# Substitutions in a minibinder against acylphosphatase

The target is acylphosphatase from Bacillota.

Target sequence: MTDNSIIRRHYRFTGIVQGVGFRVEVWKRAVDLGLRGWVKNNYDGSVECELQGSQEKMDHLVASMKKIPRIHIESISVHQIPLKQESGFEMMGY

Starting binder sequence: SEEEDAGFPPEEREARRRARKSRRYFREHKQALRRMVRRDLPKAITPAERRRKFDFLMEIVQEMAYNLVDPRRVEELKALVRELVA

This is the structural model for those sequences.
């Protein structure tokens, strides 16, 4: 059974994830799937994001990121966080 | 198409597949840039905010270059950003 509850998760991606279009690809998918949140680069070379919406759509997004040839994800840290009031999905620079 | 590829040597088939992927990537990300600007540009009220949004969008287009076979496509996306932010 698919859980349609609205949740919010924090993700941290390590590997070859900066300078290779990672933020663009997360943003595009989040917009297409109707997920709210944000994505940004960190100084340590990782990419951080928060996704809010259905778990199924978040898992779809993450799975699709793993298939992008130039992006090499070494680790994904994830944990659930409280919901936030947001109107869309923001791509941030660093 | 893949059916049209059947009549070509293996290395030519690969080049054709790469070109199709690059064209599809270009179309999808061009649409995404338009959507991003339409939602976010009204939030950039001051000239300084608009300048920061422009610089950020140019950075993003440059990152897309990794997936574009034709460098003219990169310049087309840059021109689109100039048009949308102006």
């Amino acid at each position: 059974m698919t859980d349609n509850s609205i949740i919010r998760r924090h993700y941290r991606f390590t590997g070859i994830v900066q300078g290779v279009g990672f933020r663009v690809e997360v943003w595009k998918r989040a917009v297409d799937l109707g997920l709210r949140g944000w994505v940004k680069n960190n100084y340590d070379g990782s990419v951080e994001c928060e996704l809010q919406g259905s778990q199924e759509k978040m898992d779809h997004l993450v799975a699709s990121m793993k298939k992008i040839p130039r992006i090499h994800i070494e680790s994904i840290s994830v944990h659930q966080i409280p919901l936030k009031q947001e109107s869309g999905f923001e791509m941030m620079g660093y | 198409s893949e059916e049209e590829d059947a009549g070509f040597p293996p290395e030519e088939r690969e080049a054709r597949r790469r070109a199709r992927k690059s064209r599809r990537y270009f179309r999808e990300h061009k649409q995404a840039l338009r959507r991003m600007v339409r939602r976010d540009l009204p939030k950039a009220i001051t000239p300084a905010e608009r300048r920061r949004k422009f610089d950020f969008l140019m950075e993003i287009v440059q990152e897309m270059a990794y997936n574009l076979v034709d460098p003219r496509r990169v310049e087309e996306l840059k021109a689109l950003v100039r048009e949308l932010v102006a």

All structures and outcomes here are computed rather than measured, so read every effect on binding as a prediction.

## 1. H29G

What happens when H29G removes a side chain from the binder's second helix? The variant outperforms the starting design in silico by a wide margin. His29 hydrogen-bonds to target Glu25 and rests against Glu25 and Lys28, whereas Gly29 only grazes target Trp27.

The binder shifts, and its Tyr25 trades a hydrogen bond to target Glu25 for packing against Val24, Trp27 and Lys28. Binder Arg35 loses its salt bridge to target Asp32, and binder Met36 leaves Trp27. A gain despite these losses suggests that histidine obstructs a better fit. H29G enters the baseline, the design on which further substitutions are made.

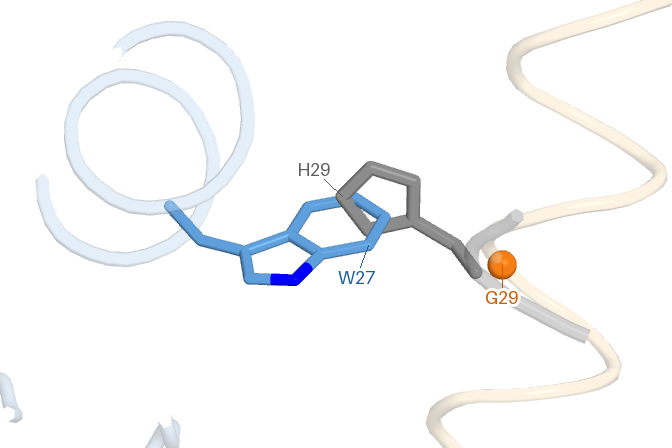
H29G near target Trp27, with the old binder laid onto the new pose, the old side chain in gray, the new residue in orange and the target in blue. In every panel, a dashed line is a polar contact in that particular model; the description keeps to bonds found in a majority of the models.

## 2. K21E

Does reversing a charge on the second helix with K21E matter? Predicted affinity is essentially unchanged. Neither lysine nor glutamate keeps a lasting contact with the target. A salt bridge appears between binder Arg24 and target Asp32 without evident benefit, and the baseline keeps Lys21.

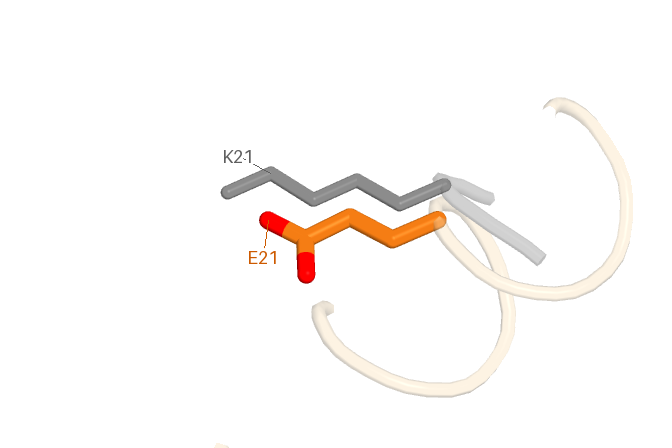
K21E, with no target residue close enough to be drawn.

## 3. E59S

How does the binder respond to E59S, which puts a small polar residue on its third helix? The substitution is predicted to be harmless, though no help. Glu59 forms a salt bridge with target Arg23, and Ser59 replaces it with a hydrogen bond. Binder Ile60 also meets Arg23, and binder Asn67 meets target Lys28, which may compensate for the missing charge. Glu59 stays.

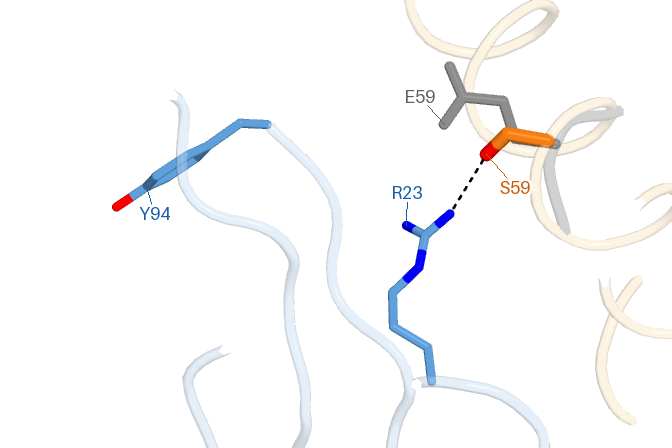
E59S with target Arg23 and Tyr94.

## 4. Y66F

What follows when Y66F takes the hydroxyl off a ring on the third helix? The variant is level with the baseline by the score. Phenylalanine lies against target Val20, Gly21 and Arg70 just as tyrosine does, so the hydroxyl seems dispensable here. The substitution is not carried forward.

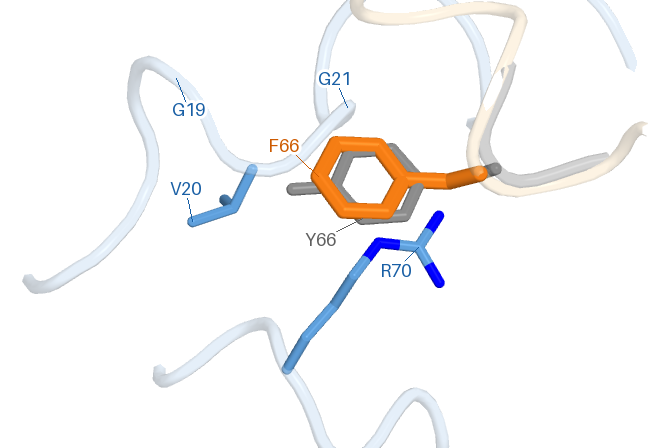
Y66F with target Gly19, Val20, Gly21 and Arg70.

## 5. Y25V

And if Y25V exchanges a ring on the second helix for a short, branched side chain? Predicted affinity increases. Binder Tyr25 spreads over target Val24, Trp27 and Lys28, while Val25 merely brushes Lys28. Elsewhere, binder Glu63 gains packing against target Arg23 and a hydrogen bond to its backbone, and binder Arg24 pairs with target Asp32. The smaller residue may let the rest of the interface settle more closely. Y25V joins H29G in the baseline.

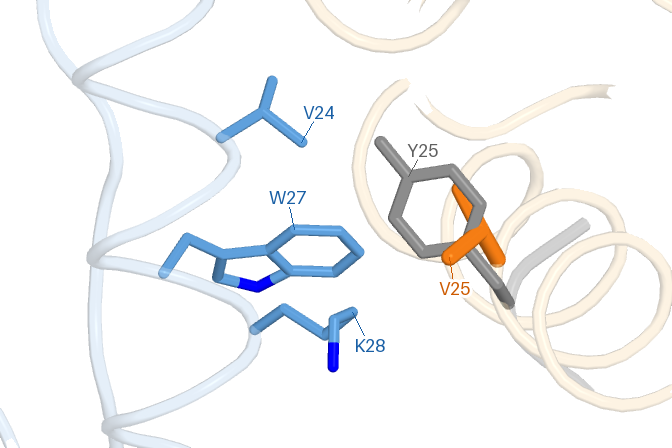
Y25V with target Val24, Trp27 and Lys28.

## 6. N67D

What does N67D do by turning an amide on the third helix into an acid? It is predicted to destabilize the complex. Asn67 hydrogen-bonds to target Glu25, but Asp67 brings a negative charge up to that same acid. It does gain a salt bridge to target Lys28, yet the repulsion and the lost hydrogen bond probably cost more. The baseline keeps Asn67.

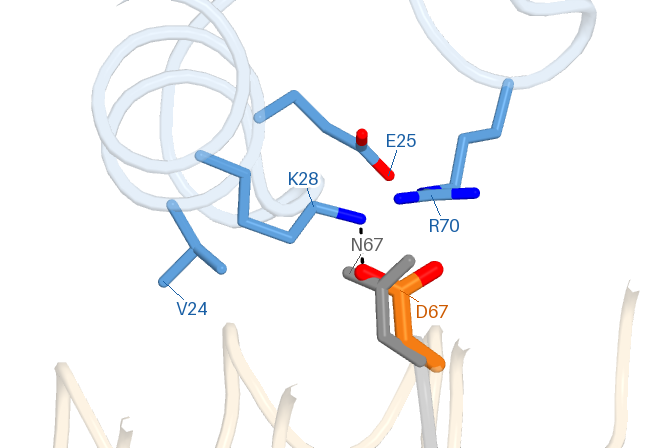
N67D with target Val24, Glu25, Lys28 and Arg70.

## 7. E63K

How does a charge reversal on the third helix, E63K, fare? It is far inferior by the score. Glu63 fits against target Gly21, Arg23 and Val24, holding Arg23 through both a salt bridge and a backbone hydrogen bond. With lysine, the binder cannot be placed reliably, so its new contacts are unknown. A positive charge facing Arg23 is a likely cause, and the variant is dropped.

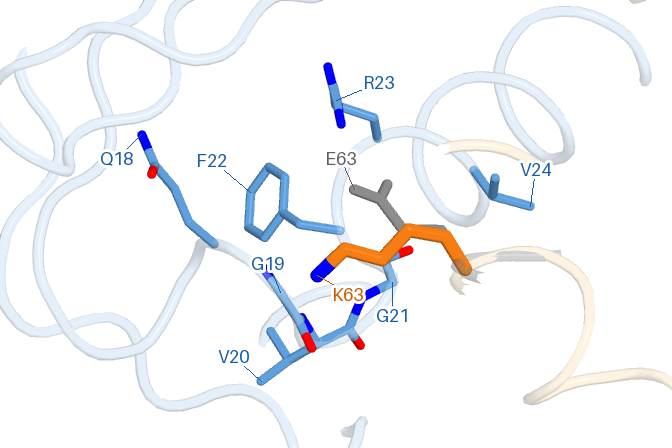
E63K laid onto the earlier design's pose, with target residues Gln18 through Val24.

## 8. E63T

What about a neutral residue at the same position, with E63T? This variant underperforms severely in silico. Again no dependable arrangement of the complex emerges. Threonine is short, uncharged and branched close to the backbone, so it plausibly reproduces neither glutamate's pairing with target Arg23 nor its fit. Glu63 remains.

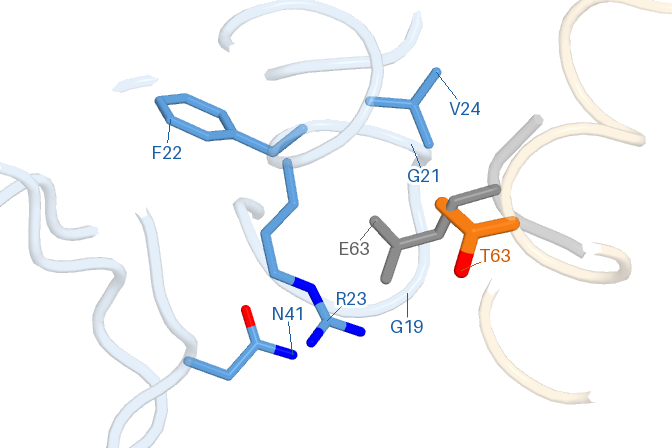
E63T with target residues including Gly21, Arg23, Val24 and Asn41.

## 9. G29N

What comes of adding a polar side chain to the second helix through G29N? The substitution is predicted to be harmful. Asn29, like glycine, makes only glancing contact with target Trp27. Meanwhile binder Glu28 loses its packing on Trp27, binder Arg24 its salt bridge to target Asp32, and binder Glu63 its hydrogen bond to the target's Arg23 backbone. Taken with the histidine result, this suggests there is little room at this position. Gly29 is retained.

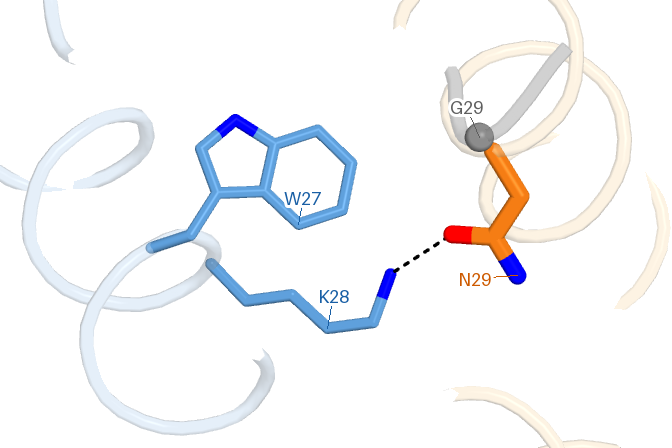
G29N with target Trp27 and Lys28.

## 10. M64H

How does M64H, which places a polar ring on the third helix, affect the design? Predicted affinity decreases sharply. Met64 makes a hydrophobic contact with target Val24, while the histidine variant yields no trustworthy model of the complex. A rigid, polar ring is probably a poor partner for this nonpolar spot. The baseline keeps methionine.

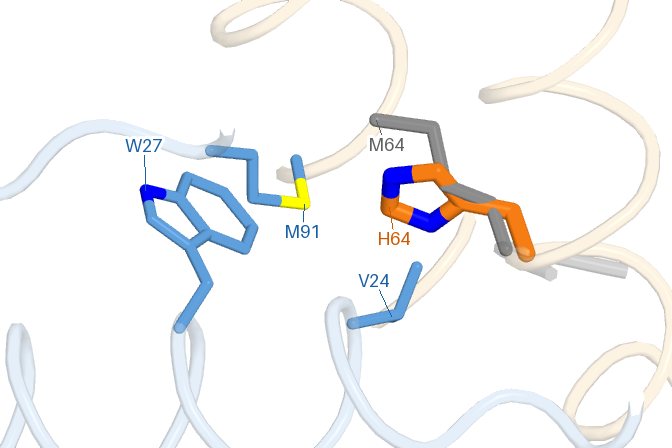
M64H with target Val24, Trp27 and Met91.

## 11. E63N

Where does an amide at binder position 63, E63N, stand? It is inferior to the baseline by the score, though the drop is smaller than with lysine or threonine. Asn63 still sits against target Gly21 and Val24 but loses glutamate's contacts with Arg23, including the salt bridge. Packing alone appears to do only part of this position's job, and the variant is set aside.

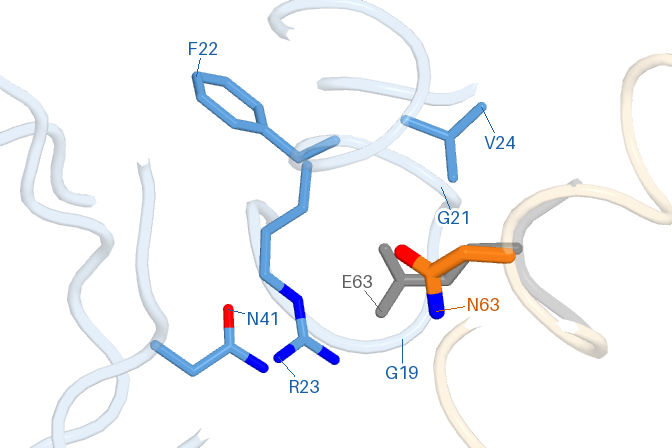
E63N with target residues including Gly21, Arg23 and Val24.

## 12. A6E

Does it matter if A6E adds an acid to the first helix? The variant roughly matches the baseline in silico. Neither Ala6 nor Glu6 engages the target consistently. Binder Glu63 loses its hydrogen bond to the backbone of target Arg23 at no apparent cost, which hints that this bond alone is not decisive. Ala6 stays.

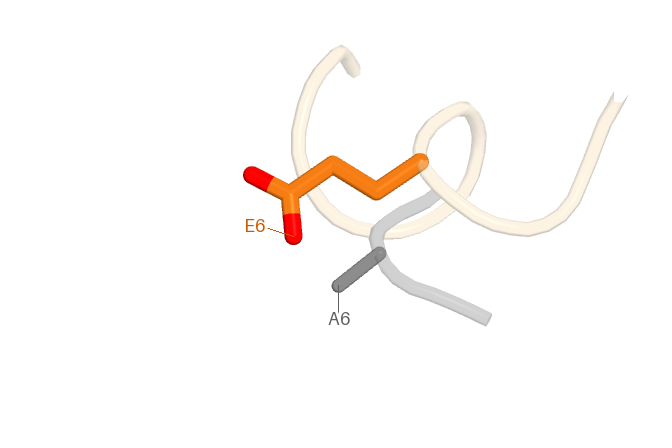
A6E, with no target residue near enough to be shown.

## 13. Y66V

What happens when Y66V swaps a ring on the third helix for valine? It is predicted to destabilize the complex greatly. Tyr66 covers target Val20, Gly21 and Arg70 and hydrogen-bonds to the backbone of Gly19, whereas Val66 reaches only Arg70. Binder Lys21 also approaches the like-charged Arg70, and binder Arg39 meets target Glu90. Since phenylalanine is tolerated, the missing ring probably explains the drop. Tyr66 is kept.

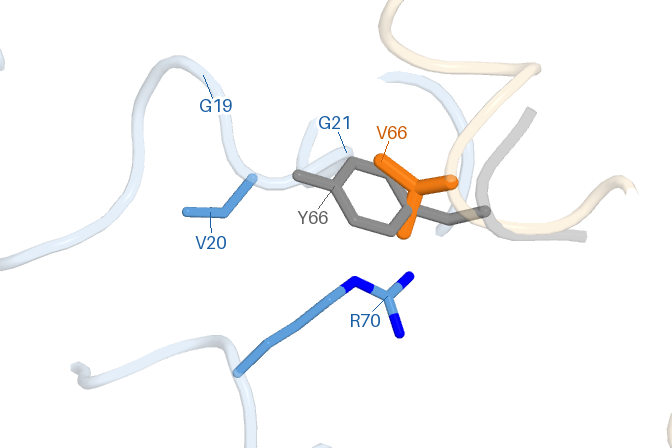
Y66V with target Gly19, Val20, Gly21 and Arg70.

## 14. E63D

What if E63D shortens the acid at binder position 63? The substitution is predicted to be harmless. Asp63 preserves the salt bridge to target Arg23 and the packing against Gly21 and Val24, and it hydrogen-bonds to the backbone of Gly21 instead of Arg23. Of the replacements tried here, only the acidic one holds level, so charge seems more important than exact length. With no clear gain, the baseline keeps Glu63.

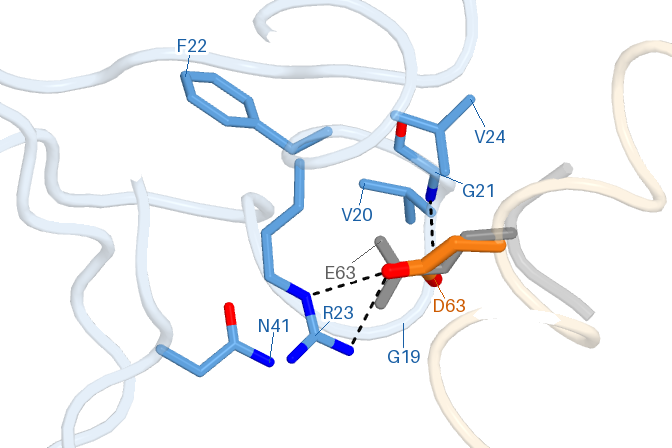
E63D with target residues including Gly21, Arg23 and Val24.

## 15. M64L

How does a branched, nonpolar residue fare on the third helix with M64L? Predicted affinity stays about the same. Leu64 rests against target Val24 as methionine does. Set beside the histidine result, this suggests that hydrophobic character matters more than precise shape. Met64 remains.

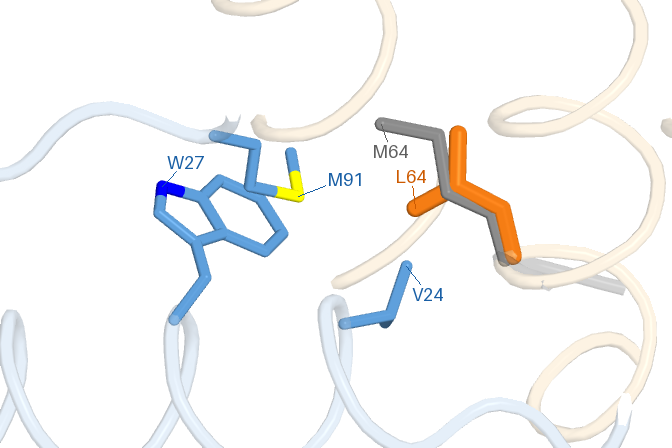
M64L with target Val24, Trp27 and Met91.

## 16. I60Y

What does I60Y do by introducing an aromatic ring on the third helix? The variant underperforms badly in silico. Ile60 nestles against target Met91, but with tyrosine the binder's placement becomes uncertain. The larger side chain may crowd this hydrophobic contact, and the baseline keeps Ile60.

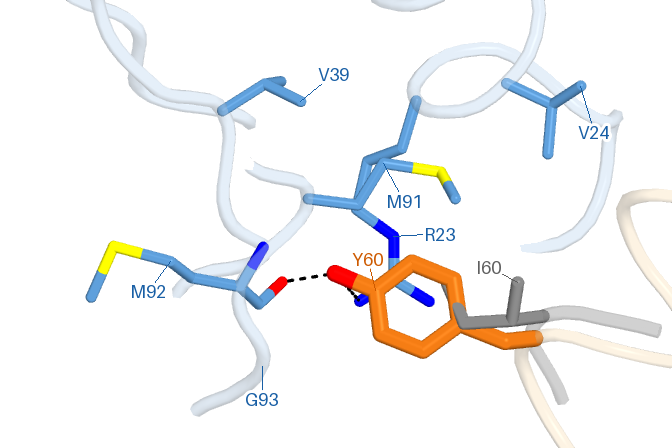
I60Y with target residues including Arg23, Val24 and Met91.

## 17. K21E

How does K21E fare on a baseline that now carries Val25? It is superior by the score. In this setting binder Lys21 lies against target Lys28, putting two positive charges together. Glu21 keeps the packing and turns that repulsion into a salt bridge, while binder Asn67 also gains packing on Lys28. Position 21 has no lasting target contact in the earlier K21E variant, so Y25V has probably brought it within reach. K21E enters the baseline.

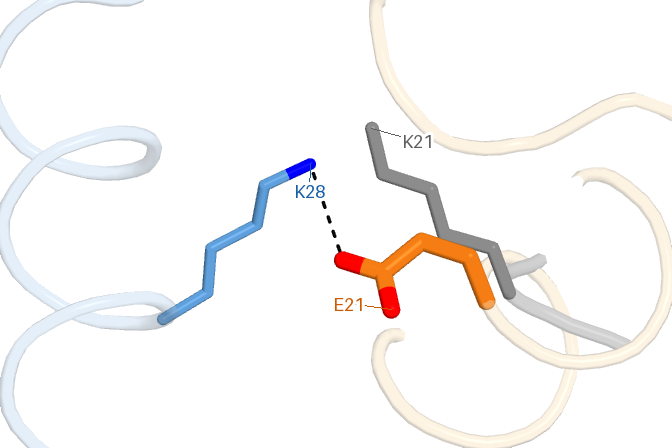
K21E with target Lys28.

## The final design

The best design combines H29G, Y25V and K21E. It far outperforms the start in silico, and its interface is modelled with confidence.

Final binder sequence: SEEEDAGFPPEEREARRRARESRRVFREGKQALRRMVRRDLPKAITPAERRRKFDFLMEIVQEMAYNLVDPRRVEELKALVRELVA

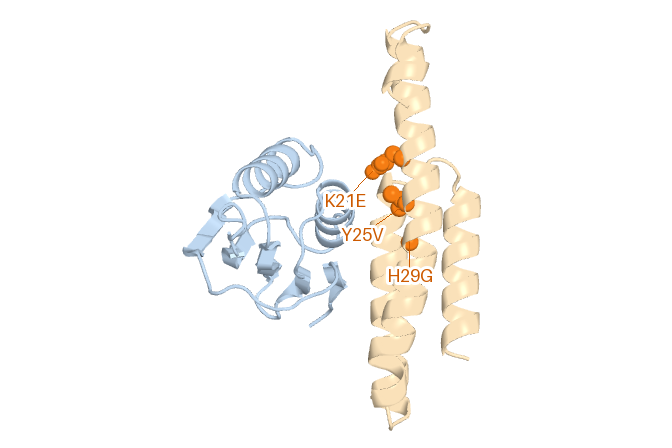
The final complex, with the target pale blue, the binder pale orange and the side chains that differ from the start as orange spheres.

## What this target wants from a binder

On the binder's third helix, the predictions favor an acid at position 63 to pair with target Arg23, and an aromatic ring at 66 to cover target Val20, Gly21 and Arg70. They also favor methionine or leucine at 64 against target Val24, isoleucine at 60 against target Met91, and a neutral amide at 67 to hydrogen-bond with target Glu25 and Lys28.

On the second helix, they favor glycine at 29, a small residue such as valine at 25 and, with those in place, glutamate at 21 opposite target Lys28. Binder Glu28 and Ala32 touch target Trp27, and binder Met36, Arg39 and Phe56 meet the target's stretch from Glu90 to Gly93, though no variant tests them.

The predictions argue against bulk at binder positions 25, 29 and 60, a neutral or positive residue at 63, a polar ring at 64, losing the ring at 66, and an acid at 67 beside target Glu25.